# Fitting a small beta sheet against the phosphatase KdsC

An alanine sits in the middle of an exposed helix on KdsC, the bacterial 3-deoxy-D-manno-octulosonate 8-phosphate phosphatase. Its side chain is only a methyl group, so a partner can come very close to the helix. Around it lie a proline, other nonpolar residues and some glutamates, with a polar loop just beyond. A script tried substitutions in a 63-residue minibinder aimed at this site, each step starting from the best design so far, here called the working design. All structures and binding effects described here were computed, and none was measured.

The target sequence: MIKAVLLDIDGVLTNGKVIVDSQGNEFKSIDFKDIDAVFEMKRRGIKIGLLTGETTPITLFFKERFKPDFFYNGCKNKPAALAEIMEQSGISADEICYAGDGKYDIQIMKLVKYAASPANAIPEVKEISNILLERNGGDGCVWELMEKLQEKMNVH

The starting binder: MKYRARRVEVPAGATEEEVAKAFRSKGLPPLTEKDIEKYKFIYPKRKKINGKDVIVYLLIIEE

In silico complex, binder last:
């Protein structure tokens, strides 16, 4: 039974790319299906966490748009964030799904029962995943994740 | 299996024996070479709590 879904931002909610203008402004795109999926999971009582190593202003937009229950920016140690979430909420690792795409996701993915990766994740991440998504990051992979977790979410 | 998070706080200057006593008081394995492998994750963090320097151990252990 899933009680929390934790998501990397770049490479999961985005395609892992950033467009940068000559002034250093960053632009990222979000799939509306992923926004809908996050709010559907929240409506079903699932706690949502966003974990990112970034501290740029655009990360605050993700916080405001997705309204996560847990938000960690500047996160250099994702396993420590996991331990804090678990300690504060009482949720155990066997009730958690983490979705990641890059090398800094590997250690946290080894500590949760459900480790998910989008199709364009690096090979090492896919190798340790037990949920391999067919959609790319930023292209509806979180919506697909919600569909694959559906039978594990109903807690009534 | 269930992995659960545990938290242990000790004064920053605590001796190895004082740390072991704090873990034992919570029913947790000590951080000895022999028993440290029972933890899936160990993260000591220095913090100031109520004006005192402490080490907060964040731990994940299989219950």
């Amino acid at each position: 039974m899933i009680k929390a879904v934790l998501l990397d931002i770049d490479g999961v909610l985005t395609n892992g790319k950033v467009i940068v203008d000559s002034q250093g402004n960053e632009f990222k795109s979000i799939d509306f299906k992923d926004i809908d999926a996050v709010f559907e999971m929240k409506r079903r009582g699932i706690k949502i966490g966003l974990l990112t190593g970034e501290t740029t202003p655009i990360t605050l937009f993700f916080k405001e748009r997705f309204k996560p229950d847990f938000f960690y920016n500047g996160c250099k140690n994702k396993p420590a964030a996991l331990a804090e979430i678990m300690e504060q909420s009482g949720i155990s690792a066997d009730e958690i799904c983490y979705a990641g795409d890059g090398k800094y996701d590997i250690q946290i993915m080894k500590l949760v029962k459900y480790a998910a990766s989008p199709a364009n994740a690096i090979p090492e991440v896919k190798e340790i995943s037990n949920i391999l998504l067919e959609r790319n990051g930023g292209d509806g992979c979180v919506w697909e994740l919600m569909e694959k977790l559906q039978e594990k979410m109903n807690v009534h | 299996m269930k992995y659960r998070a545990r938290r242990v706080e000790v004064p920053a200057g605590a001796t190895e024996e004082e740390v072991a006593k704090a873990f034992r008081s919570k029913g947790l394995p000590p951080l000895t070479e022999k028993d440290i492998e029972k933890y899936k994750f160990i993260y000591p963090k220095r913090k100031k709590i109520n004006g005192k320097d402490v080490i907060v151990y964040l731990l994940i252990i299989e219950e």

That alanine is the target's Ala83. In the starting model, the binder's first strand ran past the target's loop at Ser92, Ala93 and Asp94, then crossed the helix at Ala83, Met86 and Glu87. Its second and third strands covered the helix from Pro79 to Glu84. Throughout, residues numbered up to 63 belong to the binder, and higher numbers to the target.

## The helix face and the binder's far side

The first step put methionine in place of Phe41, lysine in place of Tyr43 and leucine in place of Ile60. Phe41 had rested on the target's Pro79, Ala80 and Ala83, Tyr43 on Ala80, and Ile60 on Leu82 and Ala83. Predicted binding was weaker, and the variant could not be placed reliably on the target. Trading two rings for flexible chains may have loosened the cover over the helix, though no one substitution can be blamed.

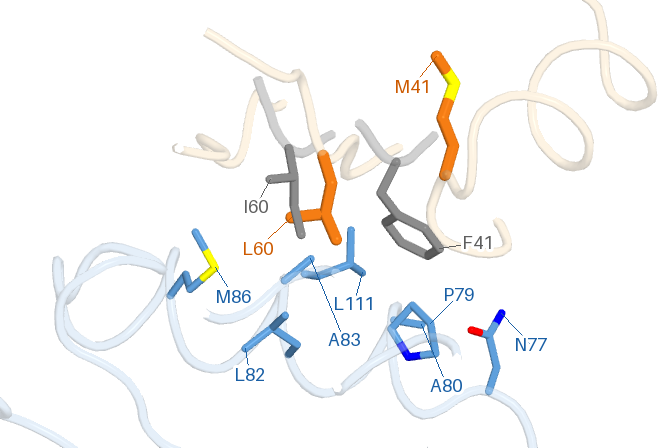
Leucine in place of Ile60 and methionine in place of Phe41 near the target's Pro79, Ala80, Leu82 and Ala83, with old side chains gray, new ones orange and target residues blue. These views use one predicted model apiece and draw its polar contacts as dashes; the text goes by what most predictions agree on, which may be fewer bonds.

Next came serine in place of Arg24, in the binder's helix, and threonine in place of Ile36, in a loop. Neither original residue had a lasting contact with KdsC. Predicted binding was essentially unchanged. The replacements also stayed clear of the target, which probably explains the indifference, and they were not kept.

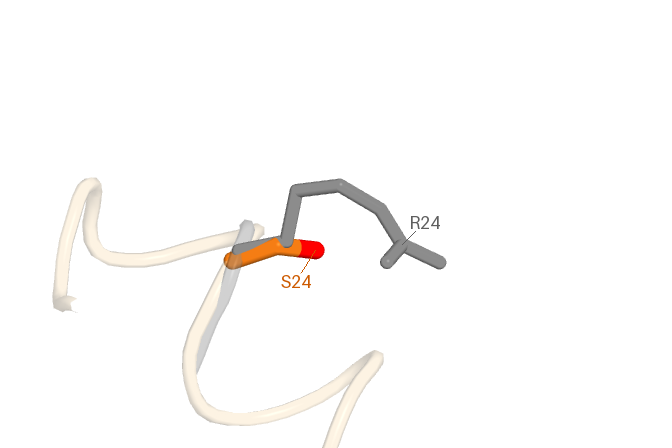
Serine in place of Arg24, with no target residue near enough to be drawn.

## Where the first strand crosses the helix

Lysine in place of Arg4 was then paired with tyrosine in place of Ala5. Arg4 had leaned on the target's Ser92, while Ala5 nestled against Ala83, Met86 and Glu87. The pair was predicted to diminish binding, and no dependable bound arrangement emerged. Lysine preserves arginine's charge, so the jump in size at position 5 was the likelier cause.

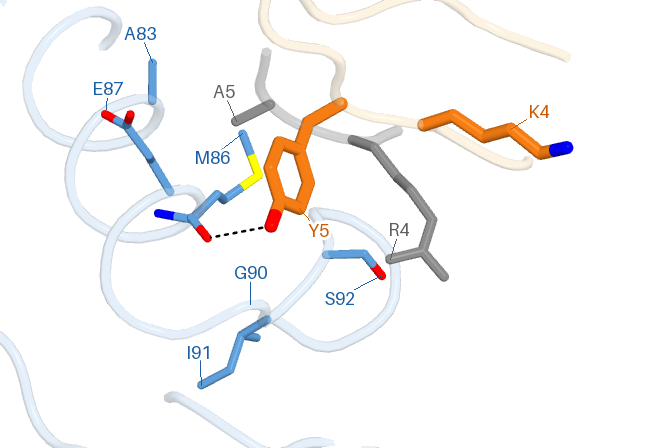
Tyrosine in place of Ala5 and lysine in place of Arg4, beside the target's Ala83, Met86, Glu87 and Ser92.

The following step tried phenylalanine alone in place of Ala5, at that same spot against Ala83, Met86 and Glu87. This was expected to reduce affinity sharply, and again the binder had no trustworthy placement. Both aromatic residues tried here fared badly, suggesting that the strand lies too close to the helix to admit a ring. The working design kept its alanine.

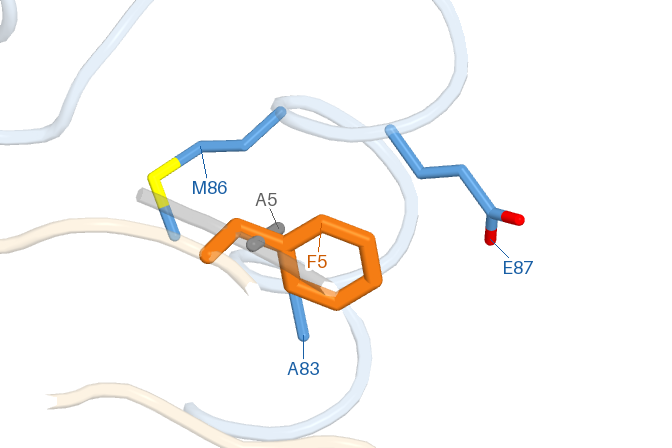
Phenylalanine in place of Ala5, facing the target's Ala83, Met86 and Glu87.

## The rims of the helix patch

Tyrosine in place of Phe41 added a hydroxyl to the ring lying over the target's Pro79, Ala80 and Ala83. The variant was predicted to bind about as tightly as before. Tyr41 retained those contacts, reached Leu111, and formed hydrogen bonds to Asn77 and the backbone of Ala80. Elsewhere, the binder's Lys40 met Leu111, while Tyr3 stopped resting on Ala93 and Leu111. Gains and losses may have cancelled, and phenylalanine stayed.

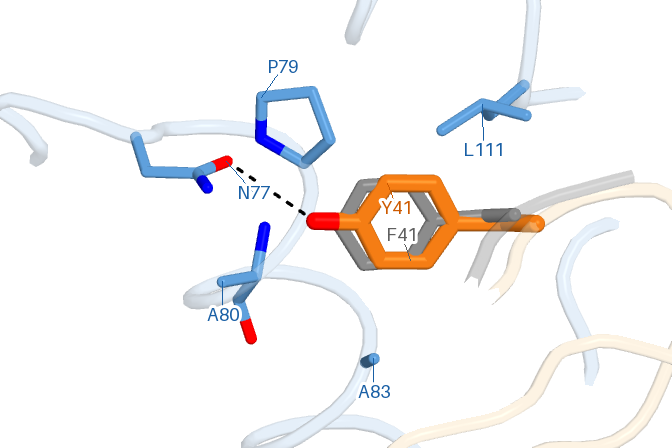
Tyrosine in place of Phe41, among the target's Asn77, Pro79, Ala80, Ala83 and Leu111.

Back on the first strand, the script tried histidine in place of Arg6, which had no consistent partner on the target. Predicted affinity hardly moved. His6 only grazed the target's Glu87, apparently too lightly to matter, and the substitution was set aside.

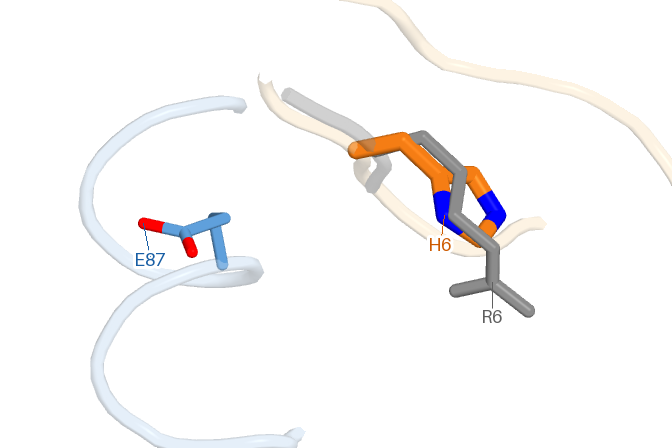
Histidine in place of Arg6, near the target's Glu87.

## Along the serine and aspartate loop

The next step combined aspartate in place of Met1 with methionine in place of Arg4. Met1 had just brushed the target's Asp94, and Arg4 had lain against Ser92. Together they were predicted to boost binding greatly, and the variant became the working design.

The new residues made much the same contacts as the old. However, the binder's Tyr3 gained a backbone hydrogen bond to Asp94 while giving up its nonpolar contacts with Ala93 and Leu111, and Lys40 settled against Leu111. An uncharged residue at position 4 may have helped the strand lie along the loop, but the two substitutions were never separated, and the contacts do not fully explain so large a gain.

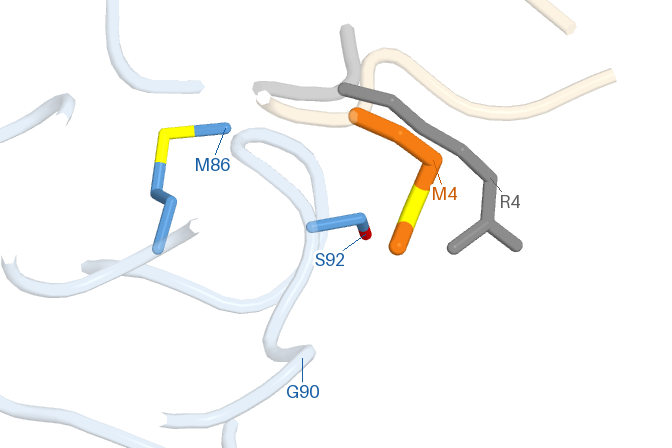
Methionine in place of Arg4, beside the target's Met86, Gly90 and Ser92.

Lysine in place of Tyr3 followed. The tyrosine had been attached through its main chain, with hydrogen bonds to Asp94 and the backbone of Ala93. Predicted binding stayed level. Lys3 preserved both bonds, rested on Ala93 and hydrogen bonded to the backbone of Leu111. The binder's Ile60 gained contact with Leu82, while Lys40 lost Leu111. Main-chain bonds can survive a change of side chain, which may explain the tolerance. The working design remained as it was.

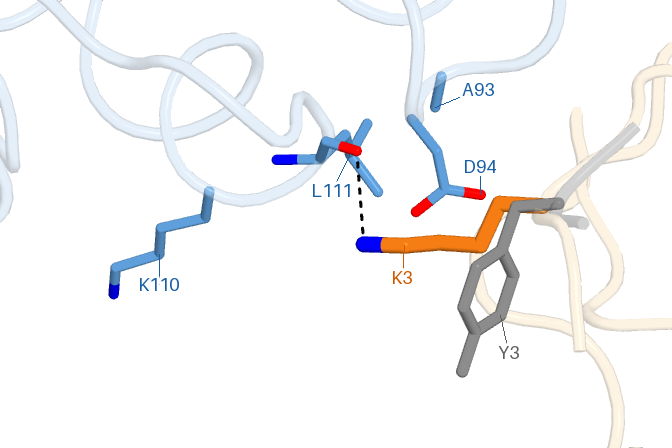
Lysine in place of Tyr3, near the target's Ala93, Asp94, Lys110 and Leu111.

Lysine in place of Tyr3 was then tried along with tyrosine in place of Met4 and leucine in place of Lys40. Tyr3 had been bonded to the target's Ala93 and Asp94, Met4 had touched Ser92, and Lys40 had touched Leu111. This combination was expected to enhance affinity, and all three substitutions were carried forward.

Lys3 held the backbone bonds and lay against Ala93, Tyr4 covered Ser92, and Leu40 only skimmed Leu111. The binder's Lys2 also gained contact with Asp94, and Ile60 with Leu82. Since Lys3 alone had been neutral, the benefit probably involved one or both of the others, perhaps because tyrosine offers a broad surface and sits comfortably in a strand.

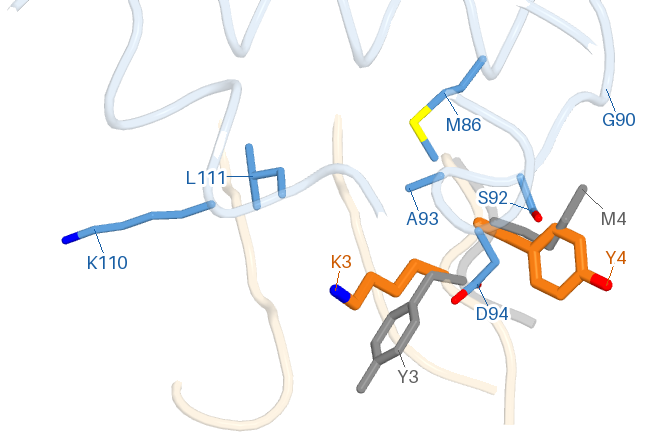
Lysine in place of Tyr3 and tyrosine in place of Met4, along the target's Ser92, Ala93 and Asp94.

## The second and third strands over the helix

On the third strand, one step introduced glutamine in place of Leu58 and valine in place of Ile60. Leu58 had touched the target's Glu84, and Ile60 now lay against Leu82, Ala83 and Met86. Predicted binding was far weaker, with no reliable model of the complex. Valine is shorter than isoleucine and glutamine more polar than leucine, so either could have eroded the nonpolar surface facing the helix.

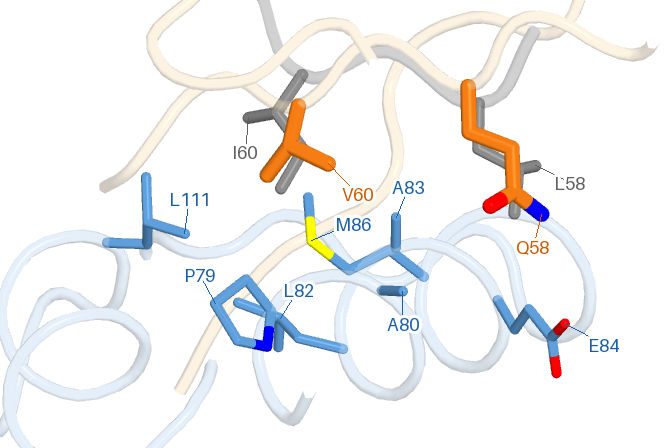
Valine in place of Ile60 and glutamine in place of Leu58, laid onto the earlier design's pose near the target's Leu82, Ala83, Glu84 and Met86.

Tyrosine in place of Phe41 came up again, with the original ring still on Pro79, Ala80 and Ala83. In this background the variant was predicted to bind more weakly. As before, Tyr41 kept those contacts, added Leu111, and hydrogen bonded to Asn77 and the Ala80 backbone. The contacts do not explain the loss. A hydroxyl gives up water to enter an interface, so its new bonds may not have repaid that cost in either background.

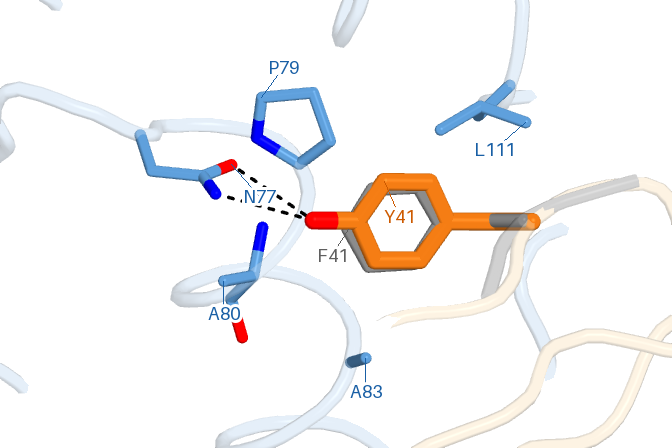
Tyrosine in place of Phe41, with the target's Asn77, Pro79, Ala80, Ala83 and Leu111 around it.

Another step brought proline in place of Arg7, alanine in place of Leu40 and glutamate in place of Phe41. Arg7 had lain against the target's Glu87, Leu40 had skimmed Leu111, and Phe41 had covered Pro79, Ala80 and Ala83. The set was predicted to diminish binding severely, leaving the binder's position uncertain. Proline tends to disrupt strands, and glutamate would put a charge on a nonpolar patch, so there was more than one plausible cause.

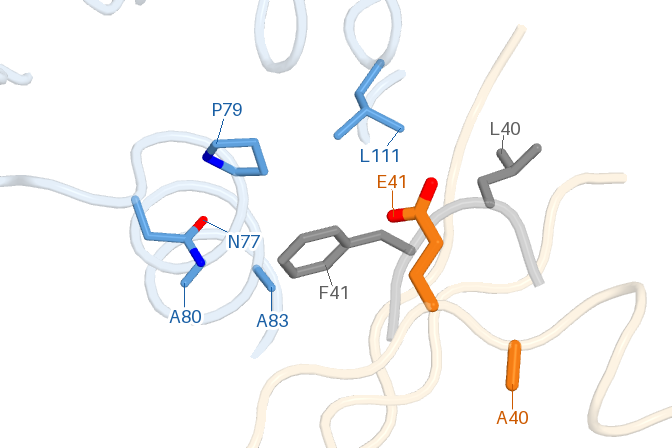
Glutamate in place of Phe41 and alanine in place of Leu40, laid onto the earlier design's pose by the target's Pro79, Ala80, Ala83 and Leu111.

Leucine in place of Tyr4 was tested with isoleucine in place of Tyr43. These rings had rested on the target's Ser92 and Ala80, respectively. Predicted binding was weaker. Leu4 made only glancing contact with Met86 and Ser92, and Ile43 left Ala80 and just reached Asn77. The binder's Lys2 lost Asp94 and Ala5 lost Ala83, although Lys45 formed a salt bridge with Glu84. The smaller side chains seem to have seated the sheet less snugly, but their separate shares are unknown.

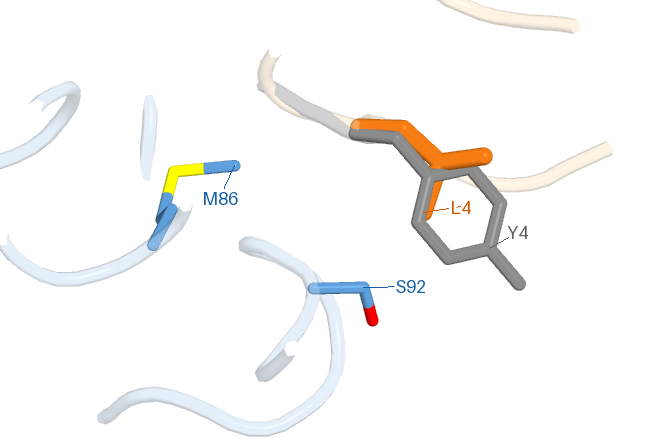
Leucine in place of Tyr4, near the target's Met86 and Ser92.

Then leucine alone went in place of Phe41, the ring spanning Pro79, Ala80 and Ala83. The substitution was expected to reduce affinity by a wide margin. Leu41 touched Pro79 but neither alanine, and a new contact between the binder's Tyr43 and Asn77 did not compensate. Being hydrophobic was evidently not enough: the patch seems to need the reach of a flat ring.

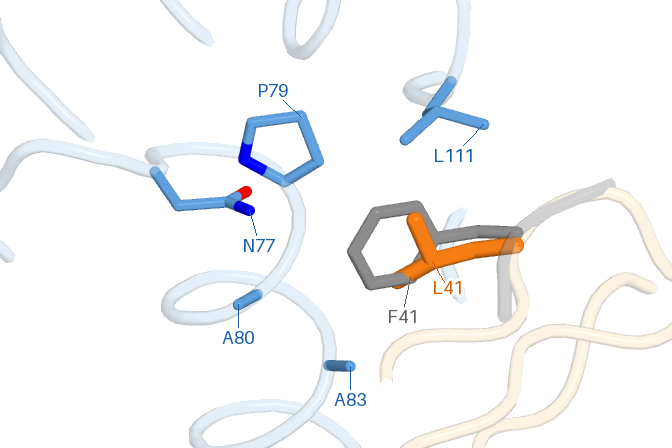
Leucine in place of Phe41, by the target's Pro79, Ala80 and Ala83.

## Around the helix's glutamates

Histidine in place of Arg7 changed the side chain lying against the target's Glu87. The result was predicted to bind more weakly. His7 nevertheless stayed against Glu87 and hydrogen bonded to it through both side chain and backbone, and the salt bridge from the binder's Lys45 to Glu84 reappeared. Arginine's positive charge may suit this acidic spot better than the bonds of a mostly neutral histidine.

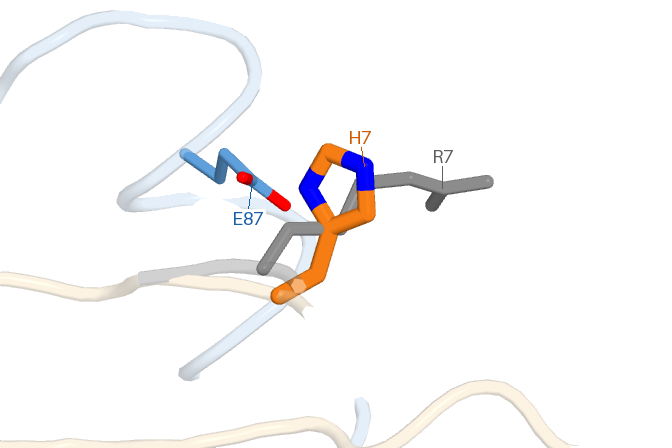
Histidine in place of Arg7, next to the target's Glu87.

Glutamine in place of Lys3, lysine in place of Arg7 and tryptophan in place of Ile60 arrived together. Lys3 had held the target's Ala93 and Asp94, Arg7 had met Glu87, and Ile60 had fitted against Leu82, Ala83 and Met86. Predicted binding fell steeply, and no convincing complex was obtained. Crowding by the bulky tryptophan is a reasonable suspect, though it was never tested alone.

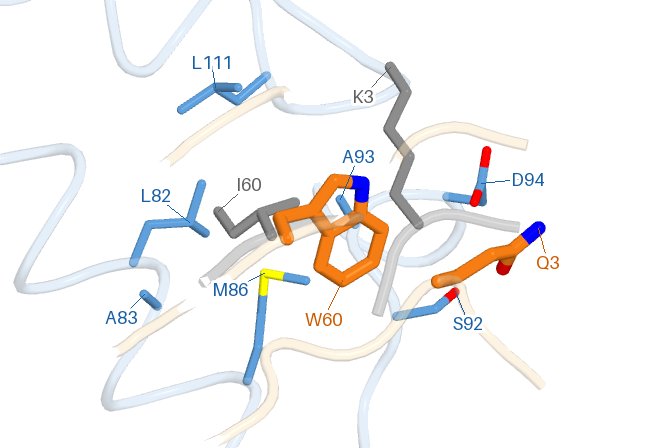
Tryptophan in place of Ile60 and glutamine in place of Lys3, laid onto the earlier design's pose near the target's Leu82, Ala83, Met86, Ala93 and Asp94.

A further step used serine in place of Arg7, leucine in place of Phe41 and phenylalanine in place of Tyr43. The old residues had touched Glu87, the patch from Pro79 to Ala83, and Ala80, respectively. This variant was predicted to bind much more weakly. Ser7 hydrogen bonded to Glu87, Phe43 rested on Asn77 and Ala80, and Lys45 again paired with Glu84, but Leu41 reached only Pro79. Leucine there had caused a large loss by itself, so it could account for this one.

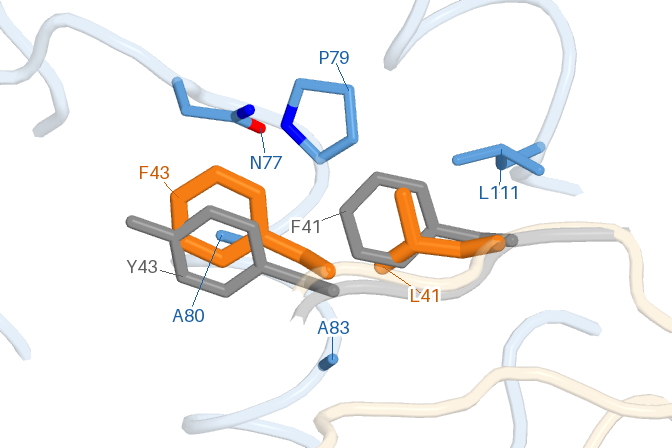
Leucine in place of Phe41 and phenylalanine in place of Tyr43, near the target's Asn77, Pro79, Ala80 and Ala83.

The script also returned to histidine in place of Arg6, which still had no steady contact with KdsC. This time predicted binding was stronger, and the substitution was kept. His6 again only grazed the target's Glu87, but the binder's Lys2 now touched Ser92, and Lys3 gained a backbone hydrogen bond to it. The benefit may have been indirect, with the remodelled first strand settling closer to the loop, which would fit the lack of effect in the starting design.

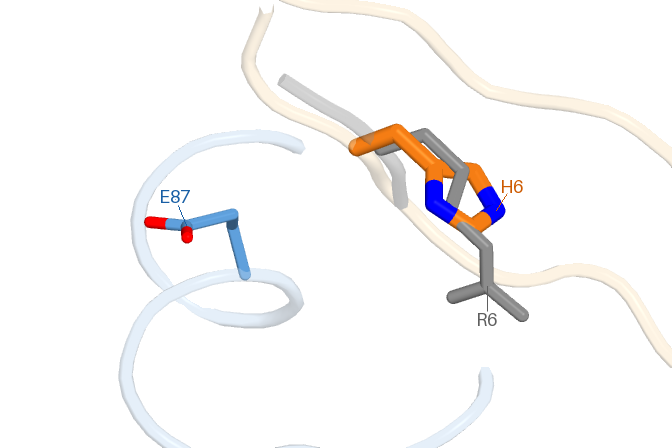
Histidine in place of Arg6, with the target's Glu87 alongside.

## What this surface of KdsC asks for

That variant was the best overall, with a confidently modelled interface and far stronger predicted binding than the start. It carried Asp1, Lys3, Tyr4, His6 and Leu40.

Its sequence: DKKYAHRVEVPAGATEEEVAKAFRSKGLPPLTEKDIEKYLFIYPKRKKINGKDVIVYLLIIEE

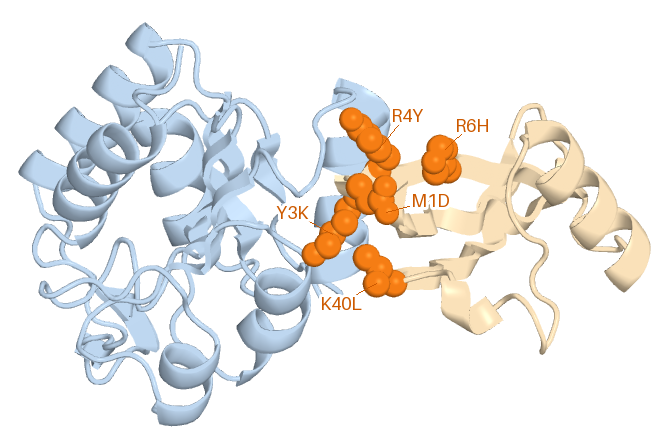
The whole final complex, with the target pale blue, the binder pale orange and side chains that differ from the start shown as orange spheres.

The predictions favor a binder whose first strand follows the target's Ser92, Ala93 and Asp94, held by backbone hydrogen bonds from position 3, where either tyrosine or lysine served. An uncharged, broad side chain at position 4, such as tyrosine, went with stronger predicted binding, though only in combination with other substitutions. Histidine at position 6 was favored only after the strand around it had changed.

Over the helix, the models favor a close nonpolar fit around Ala83: a small alanine at position 5, phenylalanine at 41 and isoleucine at 60. Tyrosine at 43, by Ala80, and arginine at 7, by Glu87, complete the edges. The evidence for positions 43 and 60 is less direct, since they never changed alone.

The predictions argue against a ring at position 5, a smaller side chain at 41, and trading away the arginine at 7. They also caution against choosing substitutions just for added polar contacts, since new bonds to the target's Asn77, Glu84 or Glu87 never came with stronger predicted binding.